A binder for this target has to grip a surface with few obvious handles. The site mixes small, nonpolar patches and glycine-rich loops, which offer little to hold, with scattered polar groups and an acidic side chain, which reward only a partner of matching chemistry. The binder must cover the first kind of surface closely while satisfying the second.

The target is an exonuclease domain-containing protein from a fungus of the Agaricomycetes; the sequence may be one domain of it. The binder is a nanobody, a single antibody domain that makes contact mainly through three loops, CDR1, CDR2 and CDR3. Residues are numbered sequentially along each chain as shown.

Target sequence: MSKLTSPTPALIIGLACTVVGVGPGGSTHMLASVAVVDYRGQTLLDTYVQPTMQVSDYRTATTGIVEGHLAPGSAMRFQDVQARVADLMKGKVVVGHSLWLDLSGTRVADAGAPEL

Starting binder sequence: DVQLQESGGGSVQAGGSLTLSCTASGLDSDYYNLGWYRQAPGKERELIATITNDGSTYYKDSVQGRFIITRDNTGDNTKSTVTLQMNRLKPEDTAVYYCNTHRAAFGIQTWGQGTRVTVSS

Here is the predicted structure of the unmutated complex.
């Protein structure tokens, strides 16, 4: 009987997002940044995302995001981000990074991960 | 930790040029955006230029065409140098200029100590 276990498989991938406010009062969330990391913690993508709706609240005090960050030249188009993330996630087990992302108060954290 | 050190500030007559430099060390990924903010007396700090690791740039309208941001990531270490070449300076460009790093999704920012630029009419 073999007791050899594989090293951390390349199937594990982390996904992290930040959101800004759209709509009246800025309470609706819109994707403003995305990061993807591999099982070793190497960053595969970390980009701002161009808005698809008019931003009403950049939430700058917690996100650090201002208008220029989401402009062309700084941010990728949403469709390109969507395609890139889909490609990176193909065949992978996706996990979140709640410790890193929830500090801003704007990221939806992975559920049920109070400590890692 | 990321550390930033700015240099190149000073006084110059209107129409003149200055070059600001910032060395970023301790970079542990290729995804640090580098940029420059400025804060004029009595005004809020404003983002004026950014440059991504692959060289894409953003400029605020008030500096577009006069300022040039460049980035040098060459070498084997964890350092990058970002430069802001400021041409055709105006008295309105008088401010403290801050180098900044930002990782988009992680929300991590690091700020330099600031370097003063004074443009005399």
């Amino acid at each position: 009987m073999s007791k050899l276990t594989s090293p951390t498989p390349a199937l594990i991938i982390g996904l992290a997002c930040t959101v800004v406010g759209v709509g009246p009062g800025g309470s609706t969330h819109m994707l403003a940044s995305v990061a993807v990391v591999d099982y070793r913690g190497q960053t595969l993508l970390d980009t701002y995302v161009q808005p698809t709706m008019q931003v009403s609240d950049y939430r700058t005090a917690t996100t650090g995001i201002v208008e220029g960050h989401l402009a062309p030249g700084s941010a990728m188009r949403f469709q390109d981000v969507q395609a890139r993330v889909a490609d990176l996630m193909k065949g992978k087990v996706v996990v979140g990074h709640s410790l890193w992302l929830d500090l801003s108060g704007t990221r939806v954290a992975d559920a049920g991960a109070p400590e890692l | 930790d990321v550390q930033l050190q700015e240099s190149g500030g000073g006084s110059v007559q209107a129409g003149g040029s200055l070059t600001l430099s910032c060395t970023a060390s301790g970079l542990d990924s290729d995804y640090y955006n580098l940029g420059w903010y400025r804060q004029a007396p009595g005004k809020e700090r404003e983002l004026i230029a950014t440059i991504t690791n692959d060289g894409s740039t953003y400029y605020k309208d008030s500096v577009q065409g006069r300022f040039i941001i460049t980035r040098d990531n060459t070498g084997d270490n964890t350092k990058s140098t970002v430069t802001l070449q400021m041409n055709r300076l105006k008295p309105e460009d008088t401010a403290v200029y801050y180098c900044n790093t930002h990782r988009a999704a992680f929300g991590i920012q690091t700020w330099g100590q600031g370097t003063r630029v004074t443009v005399s009419s």

Every structure and every binding outcome described here was computed from models, not measured, so each is a prediction.

In the starting model, CDR1 placed Y31 on the target's T43, L44, L45 and D46. CDR2 set S56 against G73, and Y58 against G68 and A71. In CDR3, H102 met Y48, R103 formed a salt bridge with D46, and A104, A105 and F106 lay along the neighboring strands. The framework residues Y37 and L47 completed the contact near H69. Each trial below was compared with the reference, meaning the best-ranked design up to that point. The starting binder was the first reference.

**Trial 1: Y58N**

With Y58N, the binder was expected to bind far less tightly, so the reference stayed as it was. Y58, in CDR2, had packed its aromatic ring on the target's G68 and A71. For N58 the model gave no dependable placement, so its contacts cannot be compared. A likely reason for the loss is that asparagine is smaller and more polar, and covers a nonpolar patch poorly.

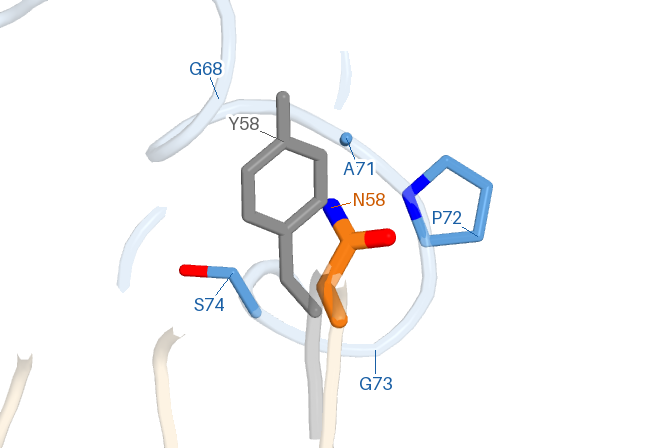
Y58N laid onto the earlier design's pose, with the old side chain in gray, the new one in orange, and target residues including G68, A71 and G73 in blue. Each close-up shows one of several predicted models, with close polar atoms joined by dashes; the text follows the consensus of the predictions, so the two can differ.

**Trial 2: Y31D**

The Y31D variant was built from the same reference. Toward the target, it was predicted to be much the weaker binder, and it was not carried forward. Y31 had packed on the target's T43, L44, L45 and D46, and its side chain had hydrogen-bonded to the backbone of L44. D31 had no reliable modeled position. The mutation put a negative charge where the old side chain had lain against the target's own acidic D46, and repulsion between the two may have contributed.

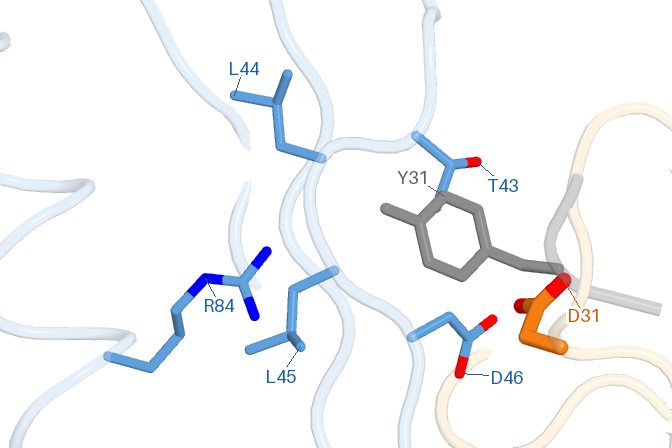
Y31D beside the target's T43, L44, L45 and D46.

**Trial 3: Y31R, S56G, A105P**

Logged: Y31R, S56G and A105P together. Predicted affinity for the target worsened greatly, and the reference was kept. The mutations touched all three loops: Y31 on the T43 to D46 stretch, S56 against G73, and A105, which packed on the target's S33, V34 and A35 while its backbone hydrogen-bonded to T18 and D46. None of the new residues could be placed with confidence. Proline lacks the backbone N–H of other residues, which may have hurt at 105, but the trial cannot divide the blame among the three.

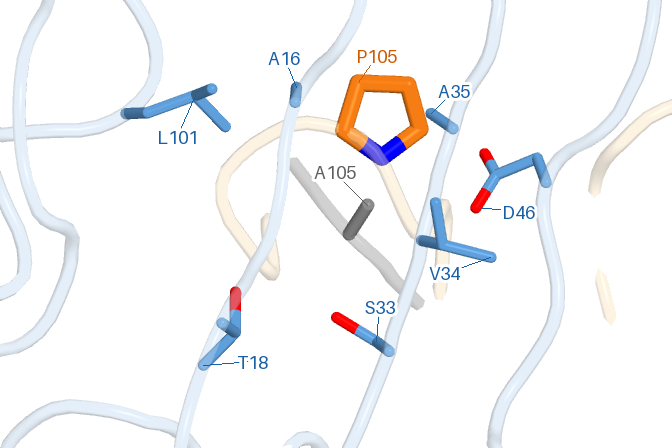
A105P laid onto the earlier design's pose, near the target's T18, S33, V34, A35 and D46.

**Trial 4: H102L**

Scored: H102L. The predicted verdict was a large loss, and H102 remained in the reference. H102 had both packed on and hydrogen-bonded to the target's Y48. L102 still packed on Y48 and reached S74, but the hydrogen bond was gone. Elsewhere, N33 and T50 gained hydrogen bonds around G73 and S74, while Y31 lost its bond to L44 and its packing on L45, and L47 lost V66. Leucine's inability to hydrogen-bond through its side chain probably mattered, since its nonpolar contact was not lacking.

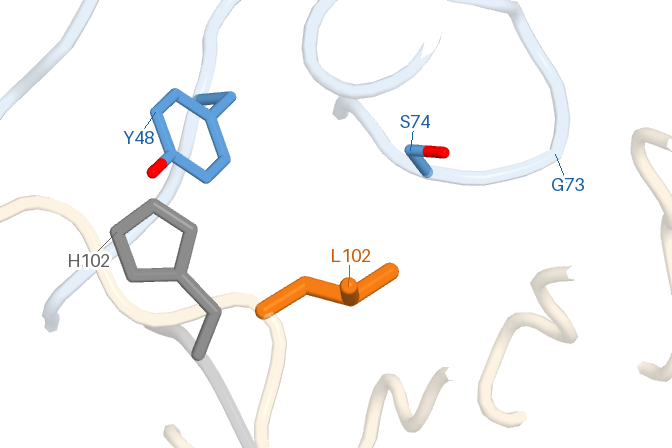
H102L in its new pose with the old binder laid over it, near the target's Y48, G73 and S74.

**Trial 5: S56H, T57S, H102P**

Swapping in S56H, T57S and H102P was predicted to leave the binder a far weaker binder of the target, and the reference did not change. Before the mutations, S56 packed on G73, T57 made only slight contact with P72 and G73, and H102 bonded to and packed on Y48. The model did not settle on a trustworthy position for any of the replacements. Proline at 102 cannot supply the polar side chain that histidine offered Y48, which is a plausible part of the loss, though the other two mutations may share in it.

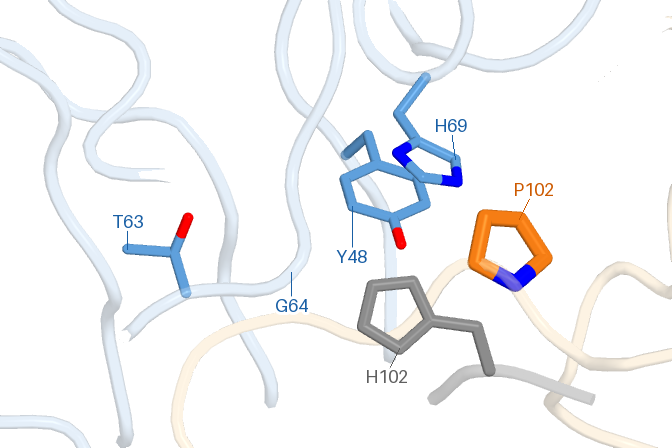
H102P laid onto the earlier design's pose, near the target's Y48, T63, G64 and H69.

**Trial 6: S56A**

With S56A, the binder was expected to bind far less tightly, and S56 was retained. Here the CDR2 position was tested alone. S56 had packed on the target's G73; A56 only grazed it. The mutation removed a small polar group and some contact, but so modest a change does not really explain so large a predicted loss.

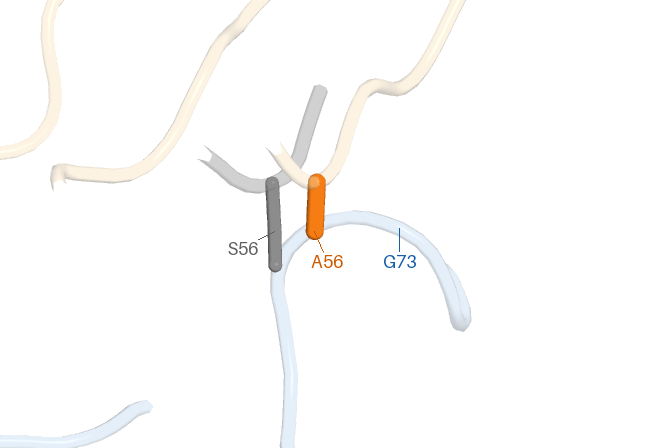
S56A beside the target's G73.

**Trial 7: Y31F, S56K, H102R**

The variant carrying Y31F, S56K and H102R was built from the unchanged reference. Toward the target, it was predicted to be much the weaker binder, so none of the three was kept. F31 held the packing on T43, L44, L45 and D46 but lost the hydrogen bond to L44. K56 had little contact with G73. R102 kept its bond to Y48 and added more, packing on G64 and H69 and bonding to the backbone of T63. A104 and F106 also gained packing, on D46 and V37. The contacts do not explain the result, which shows that a longer list of them need not mean a better prediction.

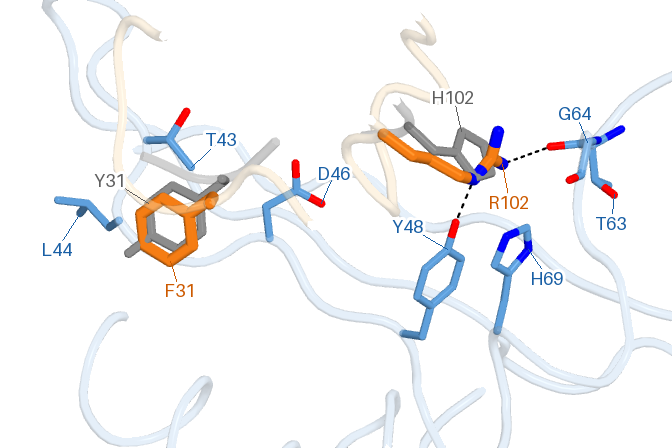
Y31F and H102R near the target's T43, L44, Y48, T63, G64 and H69.

**Trial 8: Y31K, T57L, Y58Q**

Logged: Y31K, T57L and Y58Q. Predicted affinity for the target worsened greatly, and the reference stood. Y31 and Y58 had supplied aromatic packing at two separate patches, T43 to D46 and G68 with A71, while T57 made slight contact with P72 and G73. No replacement had a dependable pose. Losing both aromatic rings at once may have been costly, but the mutations were not tested apart.

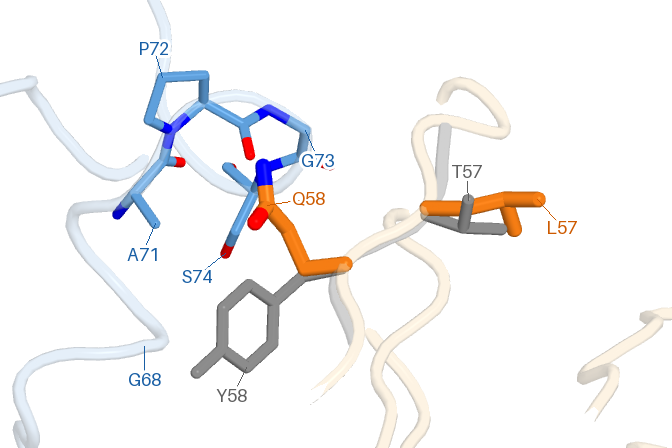
Y58Q and T57L laid onto the earlier design's pose, near the target's G68, A71, P72 and G73.

**Trial 9: A104P**

Scored: A104P. The predicted verdict was a gain, and the variant became the new reference. A104, in CDR3, had packed on the target's T47 and Y48, with a backbone hydrogen bond to D46. P104 gave up that bond but kept the packing and extended it to D46. Proline's larger nonpolar side chain may have more than repaid the lost bond.

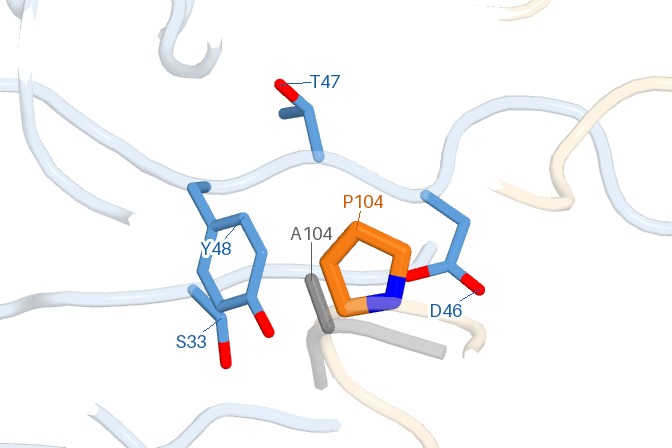
A104P near the target's S33, D46, T47 and Y48.

**Trial 10: Y31H, Y58F, A105K**

Swapping in Y31H, Y58F and A105K was predicted to leave the binder a far weaker binder of the target, so the P104 design remained the reference. In it, Y31 and Y58 held their usual patches, and A105 packed on the target's S33, V34 and A35 with a backbone hydrogen bond to D46. The model placed none of the three new side chains reliably. Lysine is long and charged, a poor match for the tight nonpolar spot that alanine had filled, and this may have weighed heavily, though the trial does not isolate it.

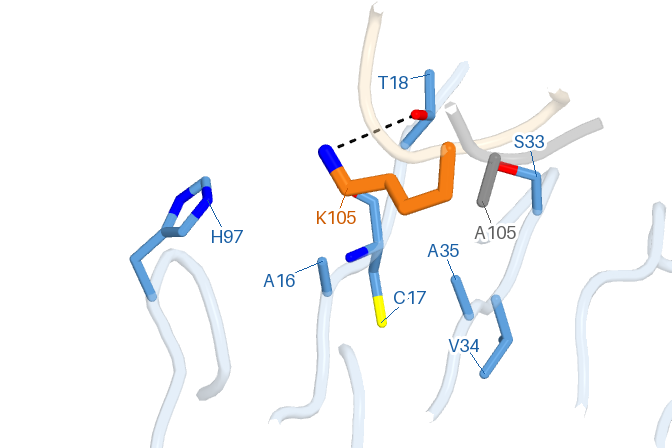
A105K near the target's T18, S33, V34 and A35.

**Trial 11: Y31Q, Y58F, P104A**

With Y31Q, Y58F and P104A, the last of which restored the original alanine, the binder was expected to bind about as tightly as before. The reference was kept. Q31 packed only on T43 and L44, without the bond to L44. F58 held G68 and A71, as tyrosine had. A104 now packed on Y48 and I65, with a backbone bond to T18. D28 and H102 gained hydrogen bonds, to T43 and to the backbone of T63, and T52 gained packing on S74; A105 and F106 each lost a contact with D46. Gains and losses may have balanced, but no single mutation can be given a value.

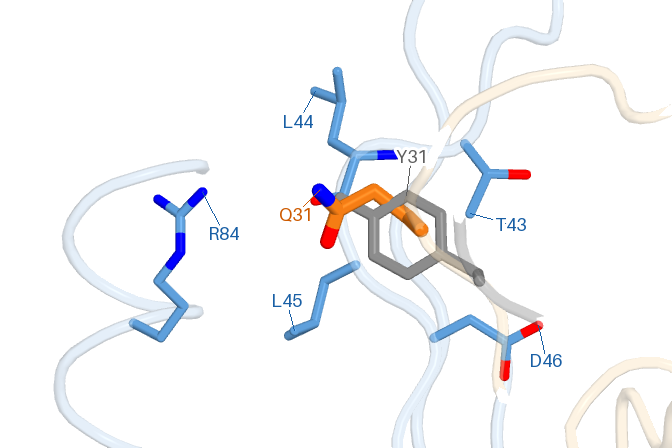
Y31Q beside the target's T43, L44, L45 and D46.

**Trial 12: D28I, S29N, Y58W**

The variant carrying D28I, S29N and Y58W was built from the P104 reference. Toward the target, it was predicted to be the stronger binder, and it became the new reference. D28 and S29 had made no steady contact; I28 and N29 came just within reach of Q42, and N29 of T43 as well. W58 kept the packing on G68 and A71. T52 gained S74, and H102 gained G64 and a bond to the backbone of T63, while P104 lost D46 and T47, and A105 lost S33. Tryptophan's larger aromatic surface suits the patch at 58, but the gain belongs to the three mutations together.

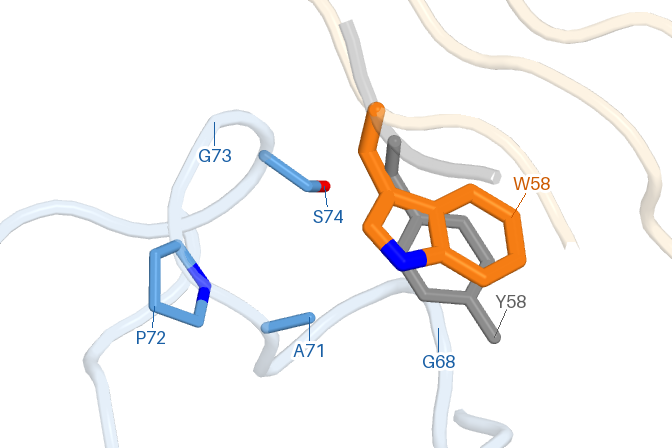
Y58W near the target's G68, A71, P72, G73 and S74.

**Trial 13: T57D**

Logged: T57D. Predicted affinity for the target was maintained, and the reference kept T57. In that design, the backbone of T57 had hydrogen-bonded to the backbone of G73. D57 lost this bond and made only light contact with P72 and G73. The position appears to contribute little, since neither the lost bond nor the added charge changed the prediction noticeably.

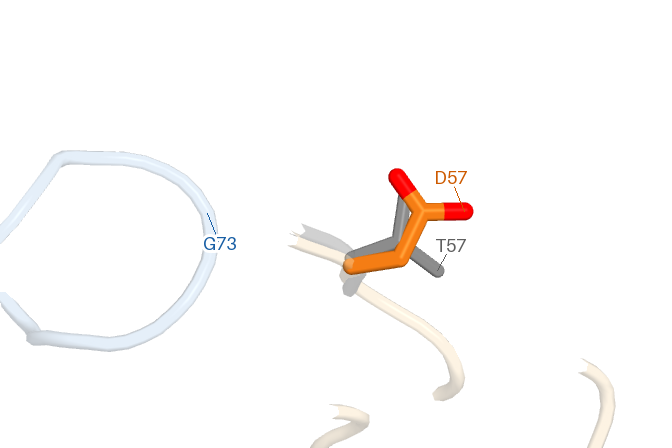
T57D beside the target's G73.

**Trial 14: I28E, D30Y, S56Y**

Scored: I28E, D30Y and S56Y. The predicted verdict was a loss, a plain one, and the reference was unchanged. The new side chains did find partners: E28 hydrogen-bonded to T43, Y30 packed on T43, and Y56 packed on G73 as serine had. A105 regained a backbone bond to T18, while T57 lost its bond to G73. That last loss had cost nothing noticeable in trial 13, so it is a weak explanation here, and the contacts offer no better one.

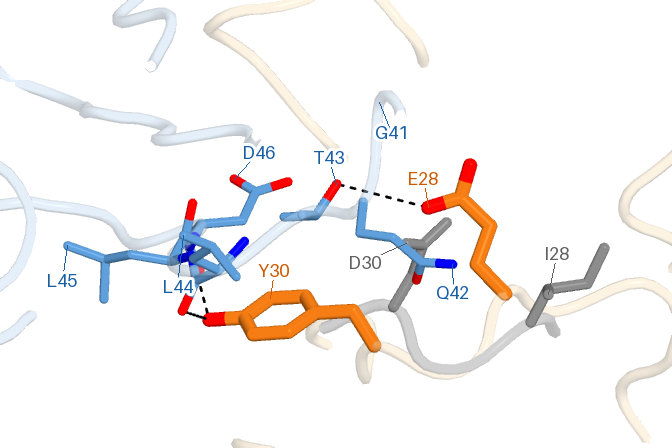
D30Y and I28E near the target's Q42, T43, L44 and D46.

**Trial 15: Y31H**

Swapping in Y31H was predicted to leave the binder an equally good binder of the target, and Y31 stayed in the reference. There it packed on T43, L44 and L45 and bonded to the backbone of L44. H31 packed on T43 alone and bonded to that residue's backbone instead. Histidine is also aromatic and polar, so one polar contact may have stood in for the other.

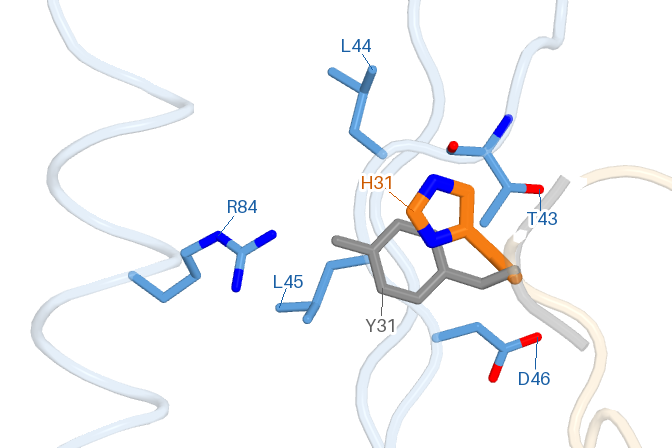
Y31H beside the target's T43, L44, L45 and D46.

**Trial 16: D30R, R103K, P104F**

With D30R, R103K and P104F, the binder was expected to bind far less tightly, and the reference held. R103 had paired with D46 in a salt bridge and hydrogen-bonded to T43; K103 barely reached D46. P104 had packed on S33, Y48 and I65 with a backbone bond to T18; F104 kept only faint contact with S33 and D46. R30 sat close to the target's R84, a like charge. The whole pose shifted, costing Y31 its hold on L44 and T57 its bond to G73, though N33 gained a bond to the backbone of S74. The weakened pairing with D46 is a reasonable suspect, but not one the trial isolates.

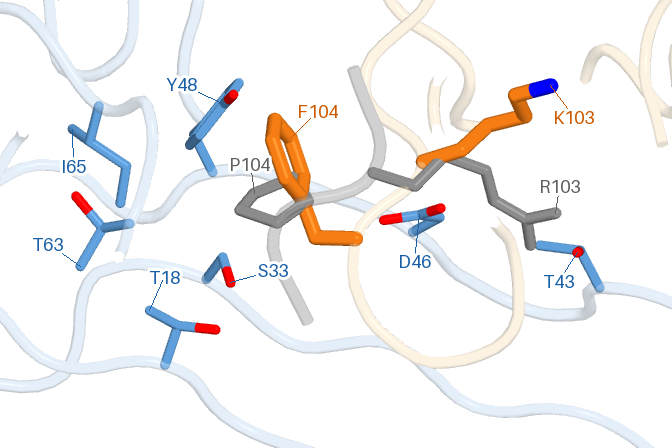
P104F and R103K near the target's T18, S33, T43, D46, Y48 and I65.

**Trial 17: Y31V**

The Y31V variant was built from the reference of trial 12. Toward the target, it was predicted to be neither stronger nor weaker, and the reference was left alone. V31 packed only on T43, losing L44, L45 and the hydrogen bond. Valine is smaller and nonpolar, so in this design the tyrosine's extra contacts seem to have added little.

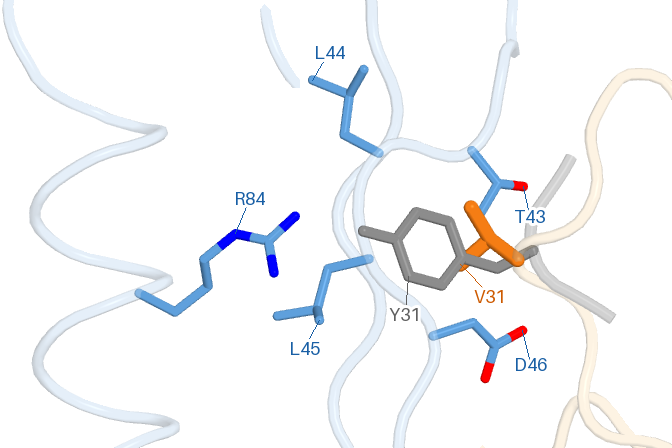
Y31V beside the target's T43, L44, L45 and D46.

**The final design**

The overall best was the variant from trial 12, carrying D28I, S29N, Y58W and A104P. It was predicted to bind far better than the starting binder, and the model placed its interface with confidence.

Final binder sequence: DVQLQESGGGSVQAGGSLTLSCTASGLINDYYNLGWYRQAPGKERELIATITNDGSTWYKDSVQGRFIITRDNTGDNTKSTVTLQMNRLKPEDTAVYYCNTHRPAFGIQTWGQGTRVTVSS

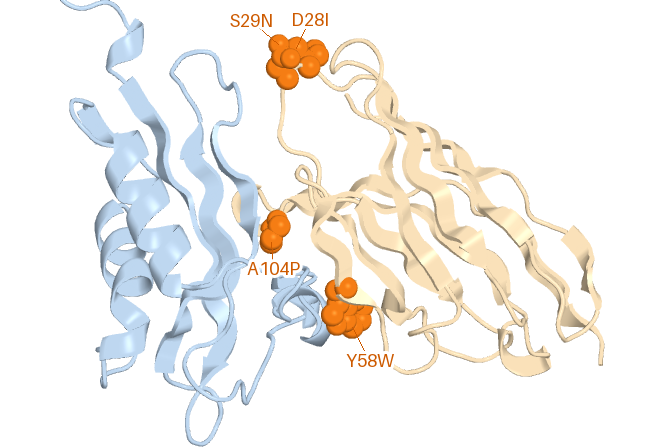
The whole final complex, with the target in pale blue, the binder in pale orange, and the side chains that differ from the start as orange spheres.

**What this target wants from a binder**

The predictions favor a broad aromatic side chain at 58, over the target's G68 and A71. Tryptophan was part of a gain and phenylalanine kept the same packing in a neutral trial, whereas asparagine alone was predicted to be much worse.

At 102 they favor histidine, which can both pack on Y48 and hydrogen-bond to it. Leucine alone brought a large predicted loss; arginine and proline failed only in company. At 104, proline was preferred to alanine in the one direct comparison, and phenylalanine appeared in a losing set. Small A105 fits closely among the target's strands, and its proline and lysine replacements both fell in losing sets. R103 is worth keeping for its salt bridge with D46, although its only replacement, lysine, was never tested alone.

Serine is the safest choice at 56. Alanine alone was predicted to be much worse, and every other replacement there belonged to a losing set, for reasons the contacts leave unclear.

Position 31 is more forgiving. Histidine and valine were each predicted neutral in the later design, but aspartate was strongly disfavored in the starting one, so a negative charge near D46 is best avoided. Position 57 tolerated aspartate. At the edge of the site, I28 and N29 came with a predicted gain, but their own share of it remains unknown.